User: Here is the target, a GntR family DNA-binding transcriptional regulator from Actinomycetes: MEALRRLDADGLVVIVPQVGCRVATYDACDISNFFAVFAAFEGGIAGVPAARRTEQDLQRLQEVHERIGSICVEPDEVRRGHGYRLLNREFHGVIHGMARSIIEEISLRMWDLSDFLISTAGPSRPLGSALERRHADHQSIYEALVSGDGAAARARMEEHVLDNVSLIRGDLSA

And here is the starting minibinder: MTKEEFKFKVLRLAEFAAFVLKRRRGKMSEEELREEFNEILEVLKDVARKKAGFTDEELEEVERLANEIYEDIMR

Where do they meet?

Expert: The binder's first helix lies across a mostly helical site, assisted by its other two helices. The target offers nonpolar L7, V78, L86 and F116 among polar and charged residues such as H82, R85 and D112. All structures and effects discussed here are computed, with none measured experimentally.

User: Taking this binder as the parent sequence, what does F19→I do in round one?

Expert: F19, on helix 1, rests against target R85, L86 and R89. Predicted affinity falls. Isoleucine only grazes target R89 and D112, probably lacking the ring's reach and broad face.

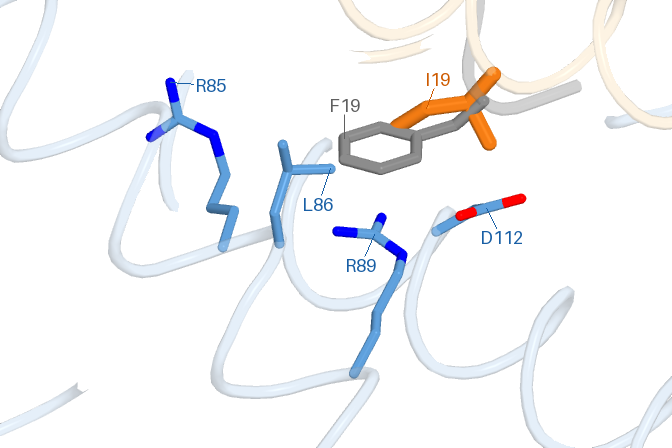
F19→I, old side chain gray and new orange, with target R85, L86, R89 and D112 in blue. Only one of the repeated predictions is pictured each time, with dashes for its possible hydrogen bonds; the text follows the consensus of the predictions, so the two can differ.

User: What about E15→Q with F19→Y?

Expert: One turn from F19, binder E15 hydrogen-bonds to target H82 and forms a salt bridge with R85. Predicted affinity is far lower. No reliable pose emerges, and the lost charge cannot be separated from the added hydroxyl.

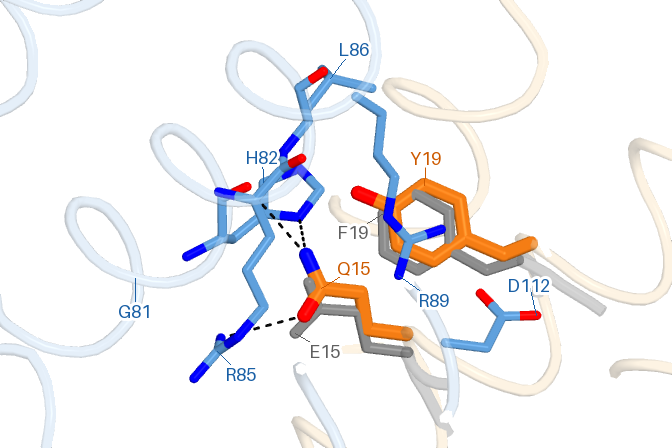
E15→Q and F19→Y near target H82, R85, L86 and R89.

User: And F19→Q alone?

Expert: This replaces the ring lying on target R85, L86 and R89 with a polar amide. Predicted affinity falls sharply. The binder's placement is uncertain, but losing nonpolar packing is a plausible cause.

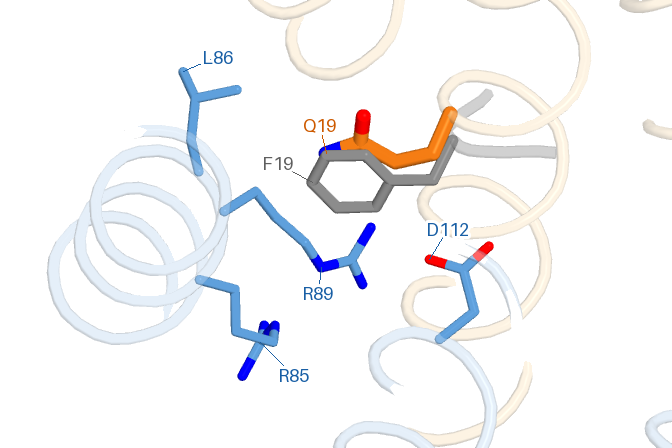
F19→Q beside target R85, L86 and R89.

User: How do R12→K and V20→R fare?

Expert: Both sit on helix 1, where R12 touches target S119 and V20 touches target L7. Predicted affinity is lower. Without a trustworthy pose, contacts cannot explain the result.

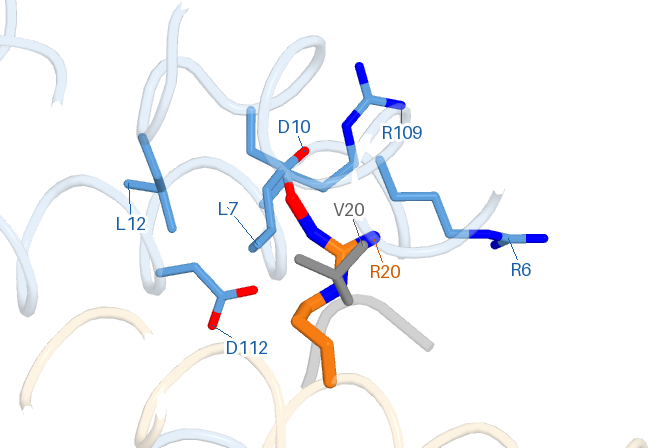
V20→R among target R6, L7, D10 and D112.

User: What does R24→K change?

Expert: Binder R24 lies against target R6, bringing positive charges together. Predicted affinity is essentially unchanged, so the parent sequence stays. Lysine keeps the charge and only brushes R6, perhaps giving up packing as it eases repulsion.

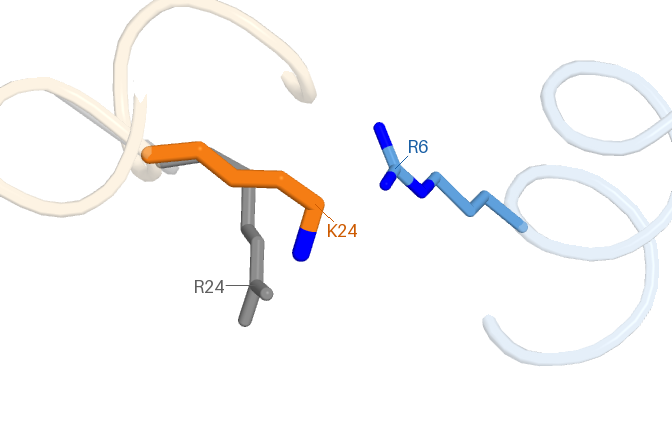
R24→K beside target R6.

User: What happens with I69→F?

Expert: I69, on helix 3, scarcely reaches target H82. Predicted affinity rises greatly, and F69 enters the parent sequence. The ring settles against target V78 and H82, apparently filling space that isoleucine leaves open. A flat aromatic face suits both valine's methyl groups and histidine's ring.

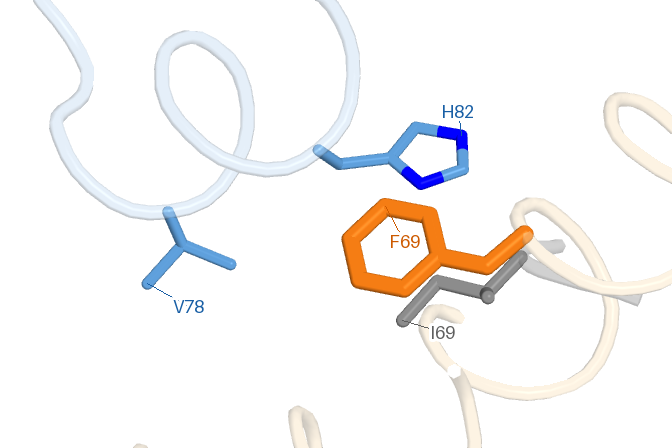
I69→F with target V78 and H82.

User: On that background, what about R12→K and F19→L?

Expert: Binder R12 now hydrogen-bonds to the backbone of target S124, while F19 still covers target R85, L86 and R89. Predicted affinity falls steeply. Lysine lies on target S119 instead, and leucine just skims L86, R89 and D112. The thinner packing recalls round one, though either mutation could contribute.

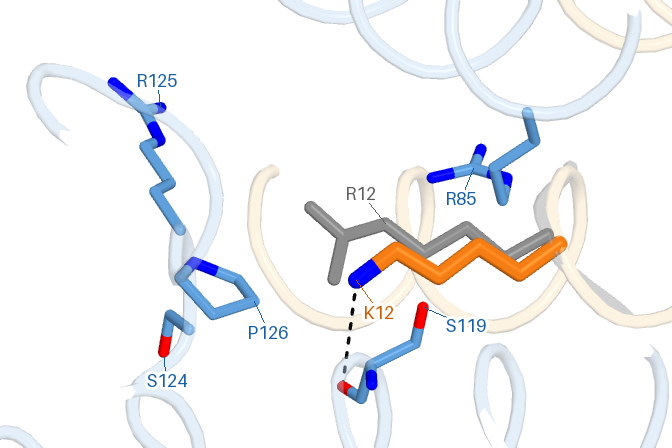
R12→K near target S119, S124 and R125.

User: And L13→K with E15→Q?

Expert: On helix 1, L13 contacts target V23 and F116, and E15 engages target H82 and R85. Predicted affinity is much lower. The binder shifts, leaving lysine marginally against target S119 and T120. Glutamine hydrogen-bonds to H82 and R85 but cannot form a salt bridge. Lost hydrophobic contact and lost charge may both matter.

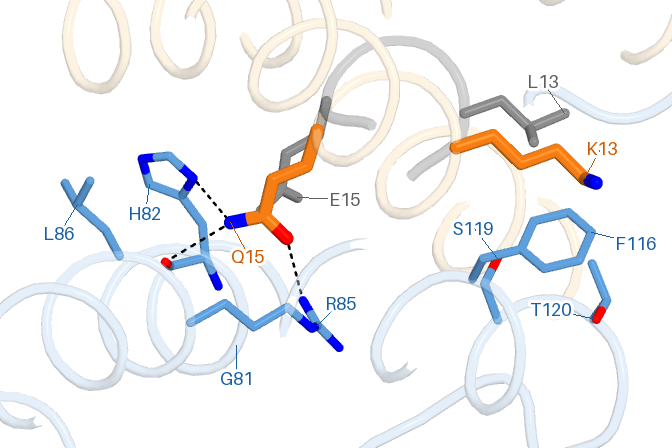
L13→K and E15→Q with target H82, R85, F116 and S119.

User: What comes of R12→I and L65→E?

Expert: R12 bonds to the target backbone at S124, and L65, on helix 3, grazes target R79. The pair gives lower predicted affinity. Isoleucine meets target S119, while glutamate finds no lasting partner. The binder seems to surrender a hydrogen bond without gaining a salt bridge.

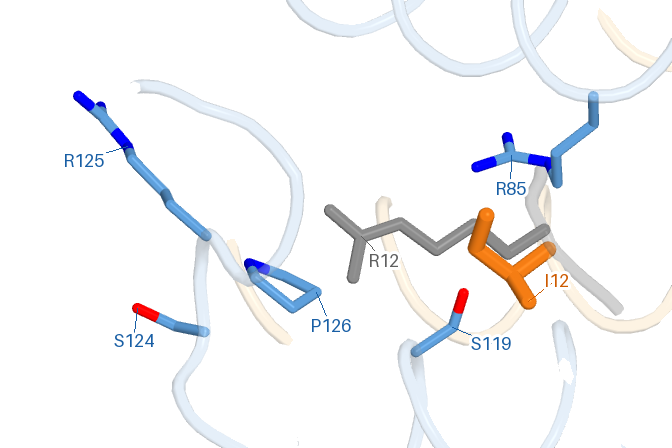
R12→I beside target S119 and S124.

User: How about F8→W and M28→F?

Expert: F8, on helix 1, nestles against target V78 and R125, and M28, in a binder loop, meets target R6. Predicted affinity falls. Both larger side chains keep the same partners, so the contacts offer no clear explanation.

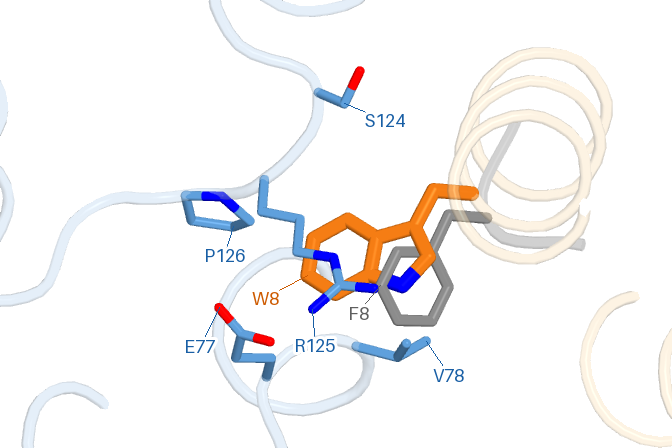
F8→W near target V78, R125 and P126.

User: What do M28→Q and I73→N do?

Expert: M28 leans on target R6, and I73, on helix 3, on target H82. Predicted affinity falls a long way. Glutamine hardly reaches R6, and asparagine only brushes target H82 and L86. These polar replacements probably pack less well, though their shares of the loss are unknown.

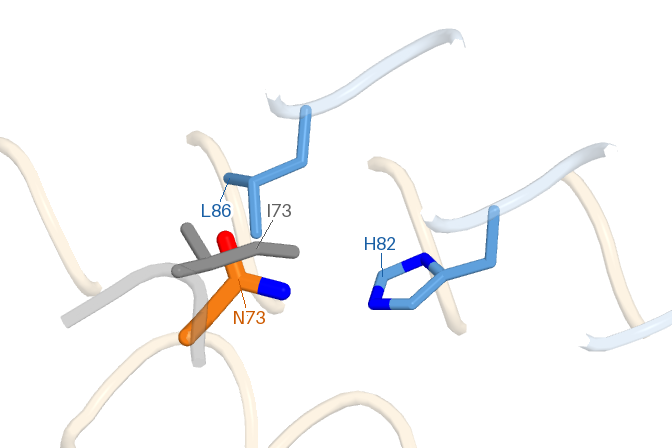
I73→N with target H82 and L86.

User: And E4→D with R12→K?

Expert: E4, early in helix 1, grazes target R125, and R12 bonds to target S124's backbone. Predicted affinity holds about level, and neither mutation is kept. Aspartate forms a salt bridge with R125, while lysine rests on target S119. The bridge may offset the lost hydrogen bond, or both changes may matter little.

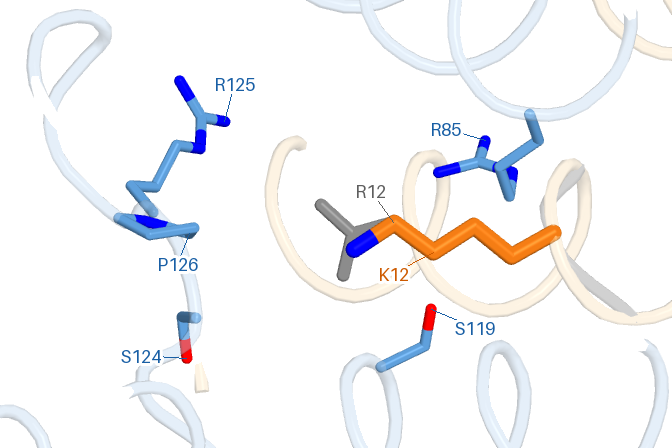
R12→K among target R85, S119 and S124.

User: What about a round with E68→Q and D72→K?

Expert: On helix 3, E68 pairs with target R79 and D72 hydrogen-bonds to target H82. Predicted affinity is far lower. Glutamine has no stable contact, and lysine merely skims target R79, H82 and L86. This arginine-rich face of the target likely prefers an acidic neighbour.

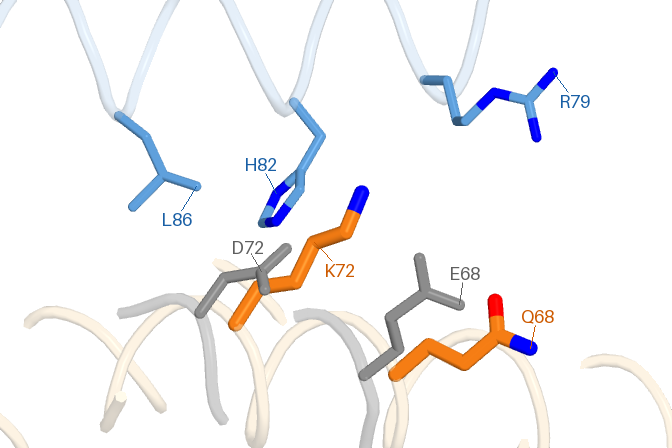
E68→Q and D72→K near target R79, H82 and L86.

User: How does F19→V fare?

Expert: The parent's phenylalanine spans target R85, L86 and R89. With valine, predicted affinity falls heavily. The small side chain leaves that patch and only grazes target D112, supporting the inference that this position needs a large nonpolar surface.

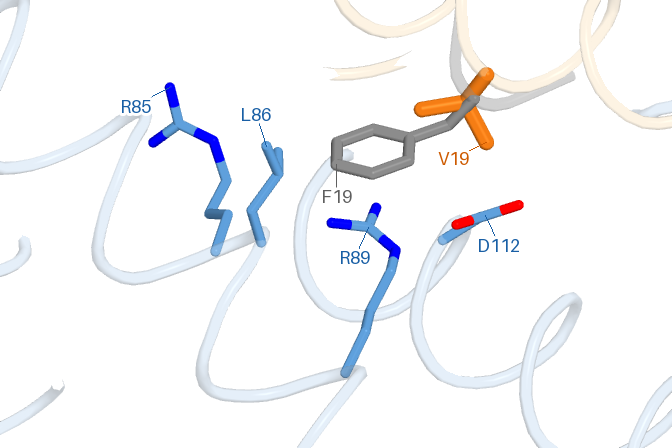
F19→V with target R85, L86, R89 and D112.

User: And F16→L with F69→I?

Expert: F16, on helix 1, lies against target D115, F116 and S119, and F69 against target V78 and H82. Predicted affinity is lower. Leucine contacts target D112 and F116, while isoleucine retains only H82. Undoing round six probably contributes, leaving leucine's own effect unclear.

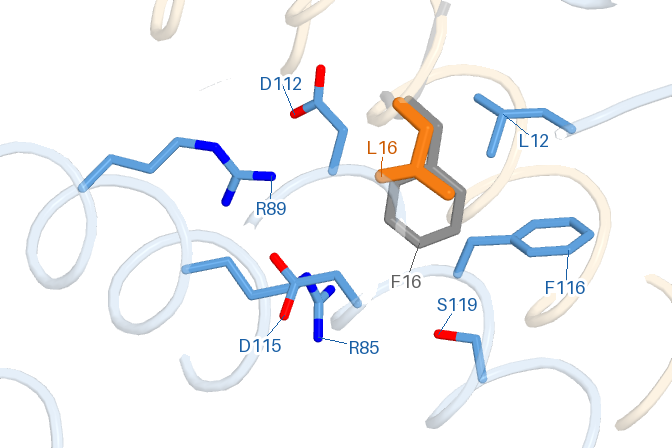
F16→L beside target D112, D115, F116 and S119.

User: What follows from L13→I and R64→Y?

Expert: L13 sits against target V23 and F116, while R64, on helix 3, is near the similarly charged target R79. Predicted affinity falls. Isoleucine loses F116 and scarcely meets V23, and tyrosine just brushes R79. Poorer packing may outweigh any relief from repulsion.

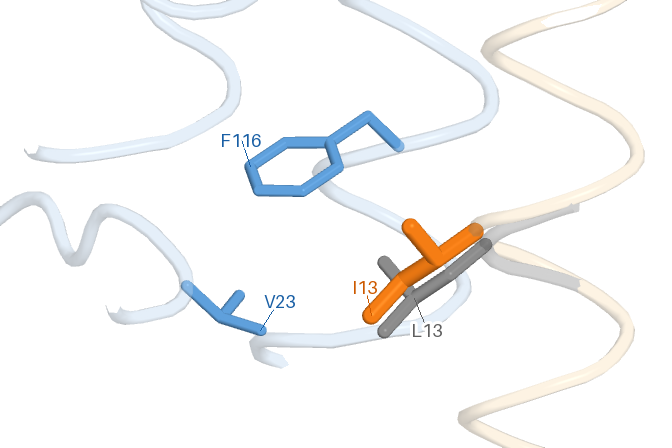
L13→I with target V23 and F116.

User: What about E15→D and R24→K?

Expert: E15 engages target H82 and R85, and R24 lies against target R6. Predicted affinity rises, and both mutations join the parent sequence. Aspartate preserves the hydrogen bond and salt bridge, while lysine has no persistent contact. The shorter acid may hold its partners with less flexibility to lose. R24→K alone is neutral in round five, which points toward aspartate, though that background differs.

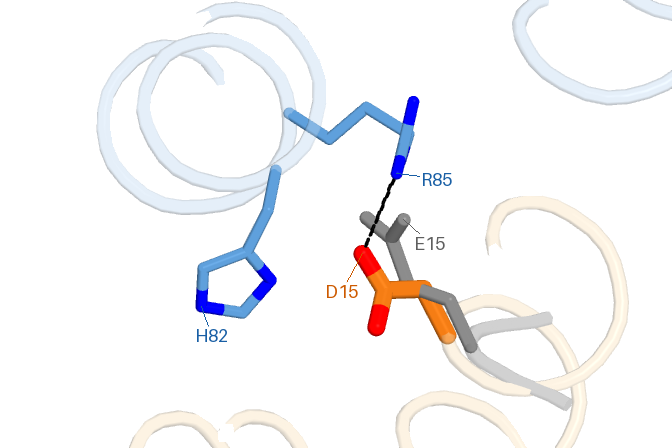
E15→D beside target H82 and R85.

User: And L11→F with F16→W?

Expert: On helix 1, L11 touches target V78, and F16 now touches target R85, D115, F116 and S119. Predicted affinity is higher, and both are carried forward. Phenylalanine stays on V78. Tryptophan contacts target L7, L12, D112, D115 and F116, and hydrogen-bonds to D112's backbone. Its broad ring and NH donor plausibly suit this mixed surface, although neither mutation is tested alone.

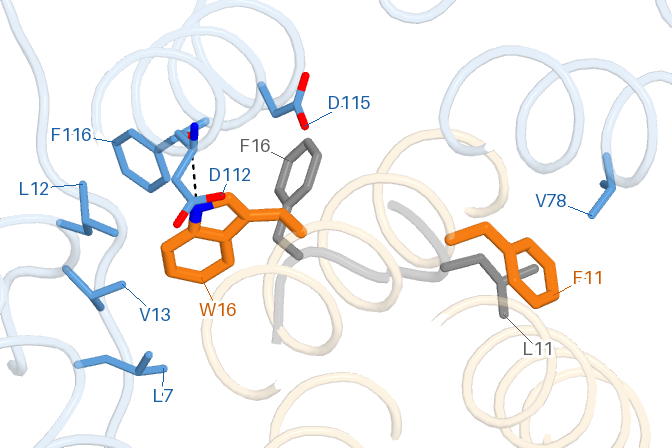
L11→F and F16→W with target L7, L12, V78, D112 and F116.

User: Which design comes out best overall?

Expert: The one carrying L11→F, E15→D, F16→W, R24→K and I69→F has a confidently modelled interface and much higher predicted affinity than the start. Its sequence is: MTKEEFKFKVFRLADWAAFVLKRKRGKMSEEELREEFNEILEVLKDVARKKAGFTDEELEEVERLANEFYEDIMR

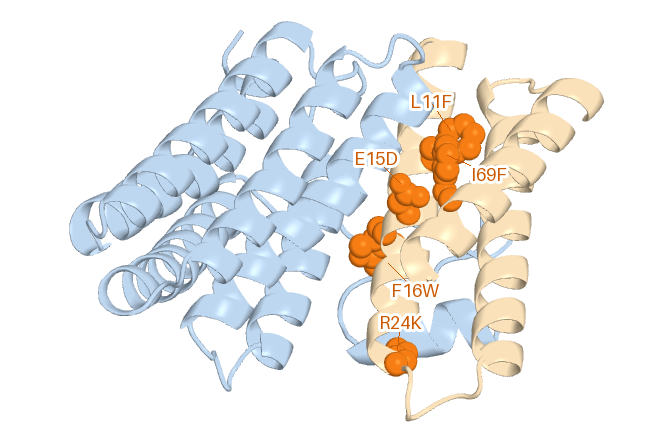
The final complex, target pale blue and binder pale orange, with mutated side chains as orange spheres.

User: So what does this target want from a binder?

Expert: The predictions favor well-placed aromatic rings. The clearest cases are binder F19 over target R85, L86 and R89, and binder F69 against target V78 and H82. Binder W16, favored together with F11, reaches from target L7 to F116, while binder F8 covers target V78 and R125.

Around these rings, they favor acids facing the target's basic and polar groups: binder D15 at R85 and H82, E68 at R79, and D72 at H82. In the final model, binder R23 also pairs with target E105 and D112, and binder K24 with target D10.

They argue against aliphatic or amide side chains at binder position 19. Less directly, paired mutations warn against removing those acids, replacing L13, or making V20, M28 and I73 polar. Extra bulk alone is not enough, as F8→W with M28→F suggests, and appears most useful where it reaches additional target surface.